Client: What chemical problem does this site pose?

Consultant: The target, a lysozyme inhibitor LprI-like N-terminal domain-containing protein, mixes greasy side chains with charged ones and exposed glycine backbone. A binder has to cover the grease without leaving buried polar groups unpaired. Every structure here, and every gain, loss or tie, is a computational estimate rather than a measurement.

Client: The target sequence is: MKKIMILAVSLIVSISSFAGYKDDMMIRMEIKEKSVEKSFGGSNAEMKNAAAAIYEGWDEELNKVYKLLMAKLSKNEQLKLRDEERAWIKKRDKKAKAEANTFCDTVNGERLCGTGYGLAYTESLIATTKERAVELSKRYEKLK

My starting 63-residue minibinder is: MTEEEKDKLEIIEIRYKRFKRFFENDKKQLAKKDLTEEQRERILARQFERYVKMFVKQVKALL

Predicted starting complex, target first:
Amino acid sequence: MKKIMILAVSLIVSISSFAGYKDDMMIRMEIKEKSVEKSFGGSNAEMKNAAAAIYEGWDEELNKVYKLLMAKLSKNEQLKLRDEERAWIKKRDKKAKAEANTFCDTVNGERLCGTGYGLAYTESLIATTKERAVELSKRYEKLK
Amino acid sequence: MTEEEKDKLEIIEIRYKRFKRFFENDKKQLAKKDLTEEQRERILARQFERYVKMFVKQVKALL
């Protein structure tokens, strides 16, 4: 009894004591991603809406942690992060277009893009925005 | 097999069905285009590889 209960309580307390902003964000987004999971097997419209909802969730999480960082940074550090984020947005958009364009061919002077073009674009935005939200969450944890 | 593993397998199946649907739609759309059979077959082969790469990337991210 006491050994098992002590182990379970110590694990719960240790997890709660060491749970950080990044881990909380990952849990929130896991819940959101599971909530739309079946829509990826639905119609093309349902699938595109599910991907958009996941992107919007990661974008919201990124914006939230960005604001939290800004509130703790000096004025000079805020300017540097703002410039960094503007540059990152350009890289994100360029990468998403490049990844989507891999679904296109040029033949007889015509550009033909496959059904997967739009989803490849959105999936690229999801991946890069998630990666950035994780990166900024780690920076935020270091300042706390 | 754990419940987590069952959930992941279900997600993988959903993503595979999407890949099949996208590829079949591309076949239908290309049938409407004024292409030689060789041109059509080449584009479809590339699209198949692209969807396979997309599917594999998604499976790796899940696991």

Each round changes the binder that is the running best. Take L35R with Y51V. Loop residue L35 rests on target V107, while Y51 in helix 2 packs against target F103 and G116 and hydrogen-bonds to the T115 and G116 backbone. Before I order the pair, does it hurt binding?

Consultant: Yes, predicted binding suffers badly, and no reliable complex emerges. Valine lacks tyrosine's reach and hydroxyl, a plausible cause, though the arginine may contribute.

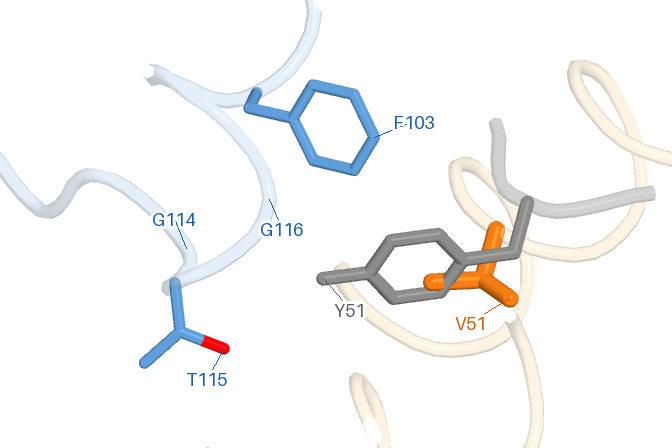
Y51V near target F103, T115 and G116, with the old side chain gray, the new one orange and target residues blue. Only one of the repeated predictions is pictured each time, with dashes for its possible hydrogen bonds; the text counts only contacts that most of the models share.

Client: R18 in helix 1 touches target M47 and L119 and forms a salt bridge with E123. I43 in helix 2 lies against target D105 and V107. Explain what R18H with I43V does.

Consultant: Predicted binding is essentially unchanged, so the starting design stays. H18 keeps target M47 and hydrogen-bonds to the F40 backbone, while V43 only grazes its partners. The bridge to E123 seems dispensable.

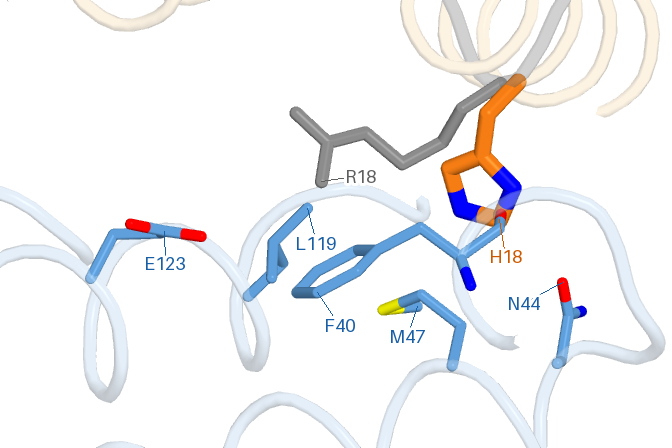
R18H beside target F40, M47, L119 and E123.

Client: D26 in helix 1 sits on target G114 and hydrogen-bonds to T115's backbone and side chain. M54 in helix 2 contacts target F103, L119 and A120. Can D26E with M54E be regarded as beneficial?

Consultant: No, it is predicted to be severely detrimental, leaving no trustworthy docking. E54 would push charge into a greasy patch, and E26 may overshoot aspartate's hydrogen bonds.

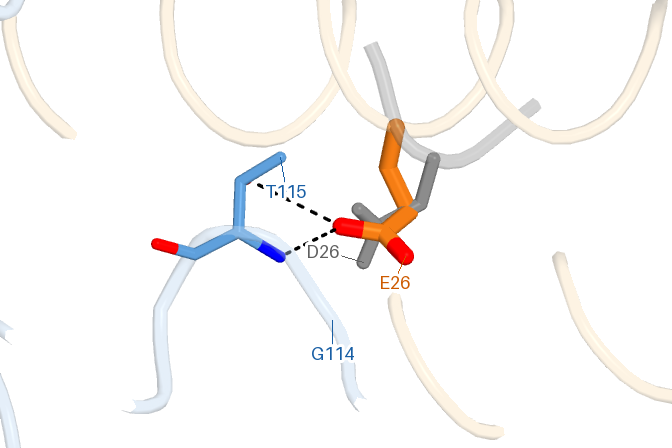
D26E beside target G114 and T115.

Client: Choose one label for D7N with M54V. D7 in helix 1 skims target K34 and E37, and M54 covers that greasy patch.

Consultant: Neutral, by prediction, and not kept. N7 brushes target E37 and V54 retains only F103. A smaller nonpolar residue appears tolerable in this setting.

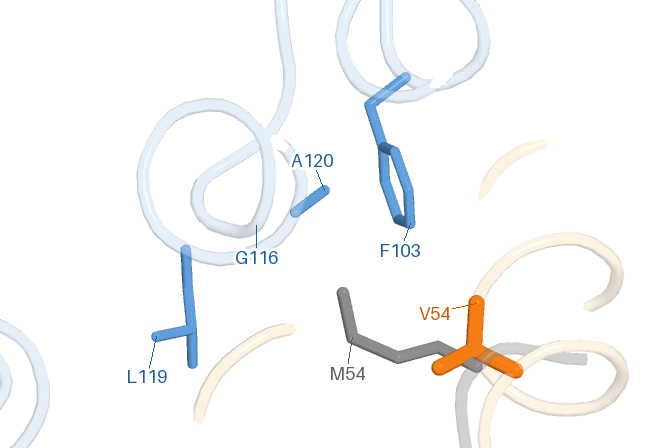
M54V beside target F103, L119 and A120.

Client: I11 in helix 1 leans on target E37, and R46 in helix 2 pairs with target D105. Will the target be bound less tightly after I11M with R46I?

Consultant: Yes, less tightly in the model. M11 hardly reaches target E37, I46 has no lasting partner, and binder Q39 and I43 lose some packing. Weaker coverage around the target's D105 strand may be responsible.

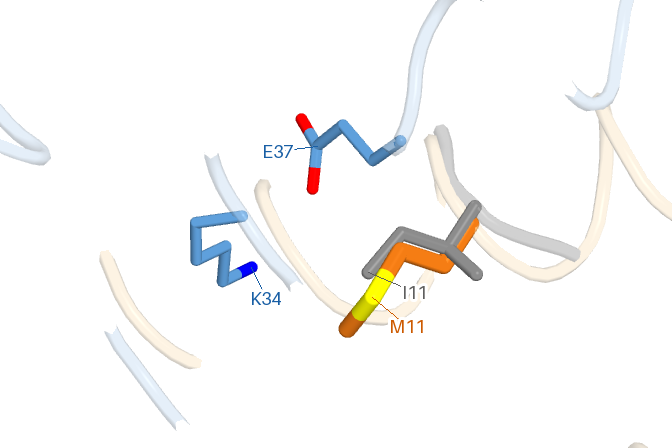
I11M beside target K34 and E37.

Client: R15 in helix 1 rests against target F40, and Y51 holds target F103, T115 and G116. With R15Y and Y51H, would the complex be more or less stable?

Consultant: Less stable, as predicted. Y15 finds no consistent contact, and H51 keeps target F103 but loses the backbone hydrogen bonds. A ring alone may not replace tyrosine, though both changes shed contacts.

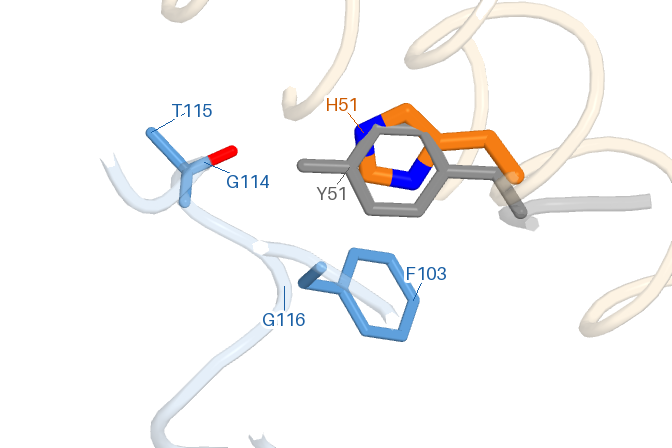
Y51H beside target F103, T115 and G116.

Client: I14 in helix 1 packs against target F40, and R46 pairs with target D105. Would ordering I14E with R46H cost me binding?

Consultant: Yes, binding is expected to suffer. E14 only skirts target F40 and its neighbors, H46 hydrogen-bonds to D105, and binder Y51 loses its bond to the T115 backbone. Glutamate probably covers an aromatic ring poorly.

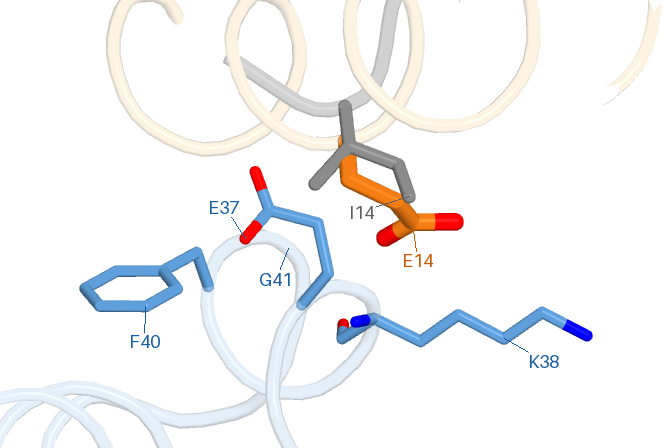
I14E beside target E37, K38, F40 and G41.

Client: Explain the effect of I14A with Y51P, again replacing the partners of target F40 and of F103, T115 and G116.

Consultant: It greatly impairs predicted binding, with no dependable bound arrangement. Alanine offers little packing, and proline removes the tyrosine while probably distorting helix 2.

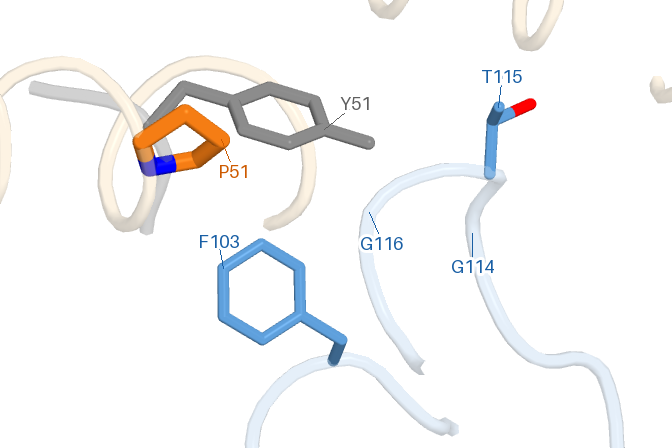
Y51P beside target F103, T115 and G116.

Client: I43 contacts target D105 and V107, and Q47 in helix 2 just grazes target F103 and G114. Is I43V with Q47E beneficial?

Consultant: No, the prediction is detrimental. V43 keeps only target D105, and E47 brings negative charge close to that same aspartate. Since I43V appeared earlier in a neutral pair, repulsion is the likelier explanation.

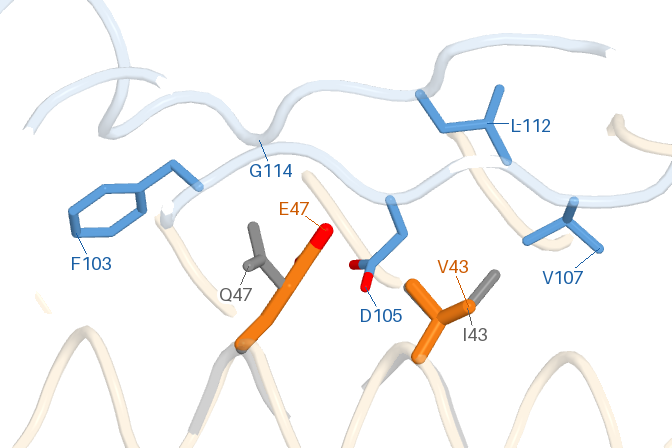
I43V and Q47E beside target F103, D105 and V107.

Client: N25 in helix 1 hydrogen-bonds to target T115, and Q58 in helix 2 scarcely meets target E123. Which label fits N25D with Q58S?

Consultant: Beneficial, by a large predicted margin, and this becomes the running best. D25 only brushes target T115 and S58 has no steady partner, so their own contacts don't explain it. Elsewhere, binder E10 and R15 gain salt bridges to target K38 and E37, and I14 packs on K38, while binder R18 loses L119 and E123. Helix 1 may be settling differently.

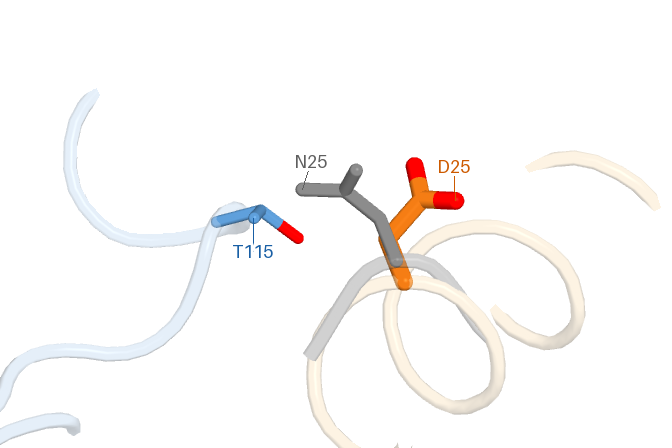
N25D beside target T115.

Client: F22 in helix 1 now packs against target M47, T115, G116 and L119, with a backbone hydrogen bond to T115, which D25 grazes. Is the target held less tightly after F22H with D25N?

Consultant: No, more tightly by prediction, making this the running best. H22 keeps the backbone bond and packing on target T115 and L119, and adds another hydrogen bond to T115. The restored N25 bonds to target N44, and binder R18 regains E123. A polar ring may suit this partly polar spot, but the changes share the credit.

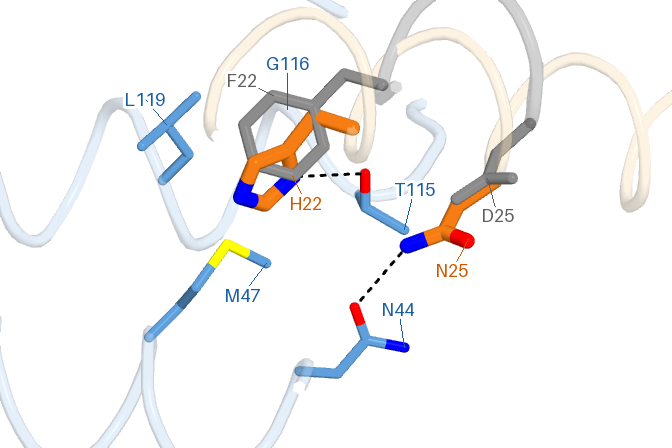
F22H and D25N beside target N44, T115 and L119.

Client: R21 in helix 1 bonds to the target's G42 backbone and lies on M47. L35 touches target V107 and L112. Would R21K with L35K make the complex more or less stable?

Consultant: About equally stable in the model, so neither is kept. K21 preserves both contacts. K35 packs on target V107, bonds to its backbone and pairs with E110. This loop position can evidently hold a positive charge, which points toward Y51V in the first round.

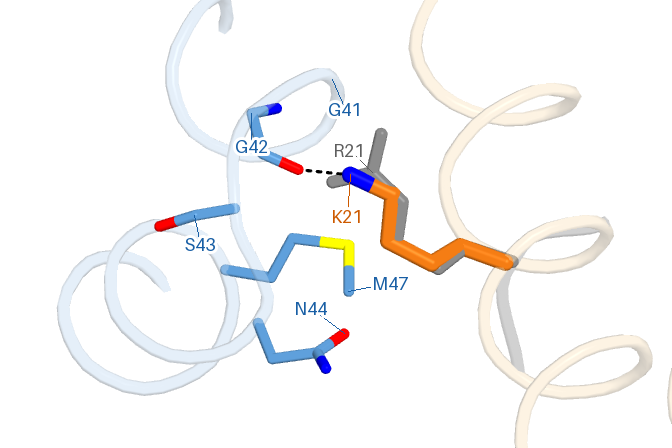
R21K beside target G42 and M47.

Client: D26 engages target G114 and T115, while Q47 skims target F103, C113 and G114. Before I order D26T with Q47L, does it hurt?

Consultant: Yes, modelled binding suffers. L47 packs against target F103, but T26 barely reaches T115, and binder H22 and R50 lose polar contacts. With both glutamate and threonine in losing pairs, aspartate's geometry may matter.

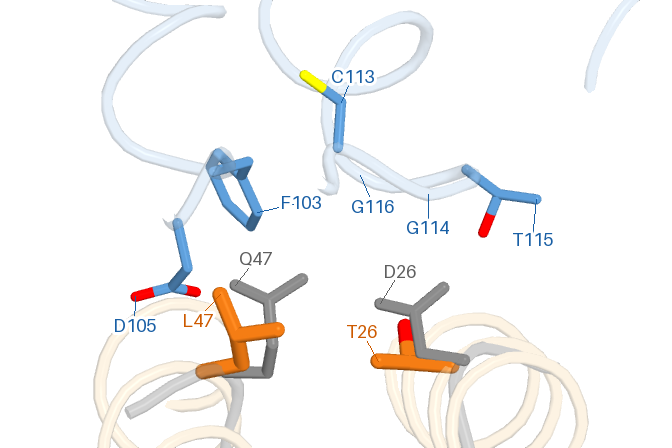
D26T and Q47L beside target F103, G114 and T115.

Client: H22 hydrogen-bonds to target T115 and packs on it and L119, and R46 bridges to target D105. Explain what H22M with R46K does.

Consultant: It sharply impairs predicted binding. K46 keeps the bridge. M22 packs on target M47, T115 and L119 without the hydrogen bonds, and binder N25 switches from N44 to T115. Losing histidine's polar contacts is a reasonable suspect, though lysine isn't cleared.

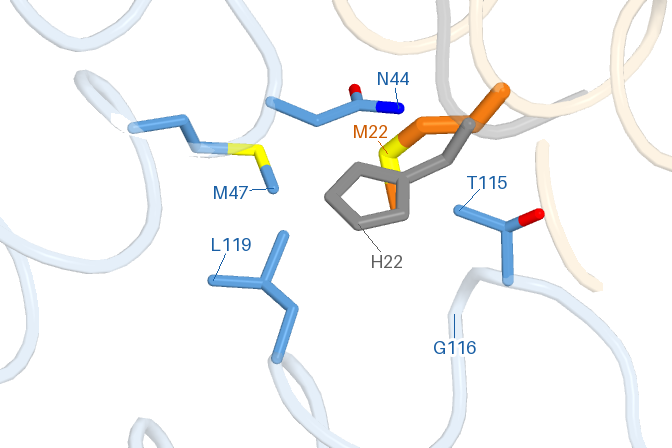
H22M beside target M47, T115 and L119.

Client: I43 rests on target D105 and V107. R50 in helix 2 packs against target T102 and F103, bonds to their backbone and pairs with D105. Can I43F with R50L count as beneficial?

Consultant: No, it is predicted to be inconsequential, and is set aside. F43 spreads over target D105, L112, C113 and G114, and L50 keeps the T102 and F103 packing. Both arginine bridges to D105 vanish, as does binder K33's to E110, so broader packing may be compensating.

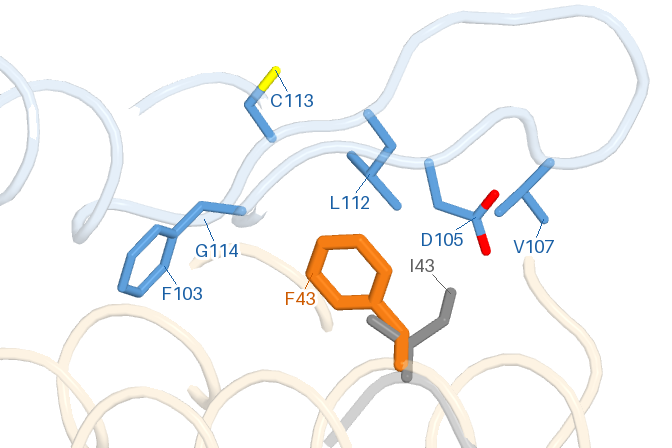
I43F beside target D105, L112, C113 and G114.

Client: R21 holds the target's G42 backbone and M47, and M54 now contacts target F103, L119 and E123. Choose a label for R21H with M54V.

Consultant: Detrimental, and strongly so by prediction. H21 trades target G42 for N44 while keeping M47, V54 touches only F103, and binder F19 loses L119. Lysine at 21 and valine at 54 each appeared in neutral pairs, suggesting histidine's short reach, although M54V may cost more in this background.

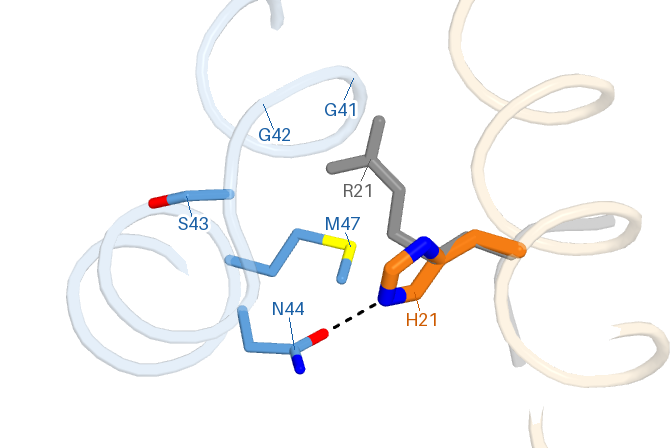
R21H beside target G42, N44 and M47.

Client: Which design comes out best overall?

Consultant: The one carrying F22H and Q58S, with N25 restored. It has a confidently modelled interface and is predicted to bind far better than the start: MTEEEKDKLEIIEIRYKRFKRHFENDKKQLAKKDLTEEQRERILARQFERYVKMFVKSVKALL

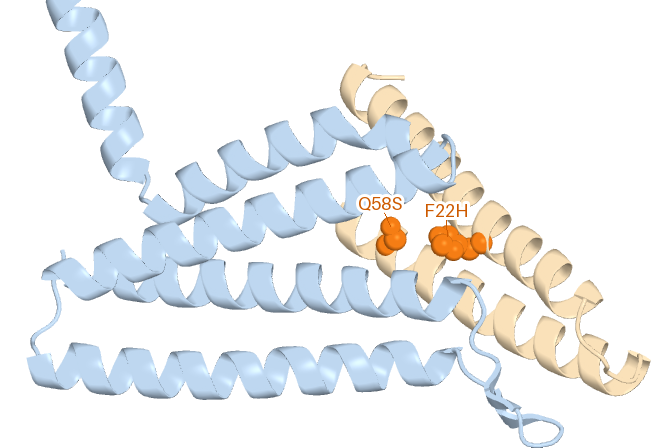
The final complex, with the target pale blue, the binder pale orange and side chains that differ from the start as orange spheres.

Client: So what does this target want from a binder?

Consultant: The predictions favor hydrogen bonding around the target's G114 to G116 stretch, supplied by binder H22, D26 and Y51, with the tyrosine also covering F103. They favor nonpolar side chains at binder 14, against target F40, and at 54, against F103 and L119, plus a long, positively charged one at 21 to reach the G42 backbone. Every pair replacing R46 loses ground, although its salt bridge is not always needed. Serine at 58 accompanies the largest gain for no clear reason, and binder positions 18, 35, 43 and 50 look more adaptable.

They argue against acids near target D105 or the greasy patches, proline within helix 2, and giving up the hydrogen bonds around T115. Because the changes come in pairs, each preference for a single position remains an inference.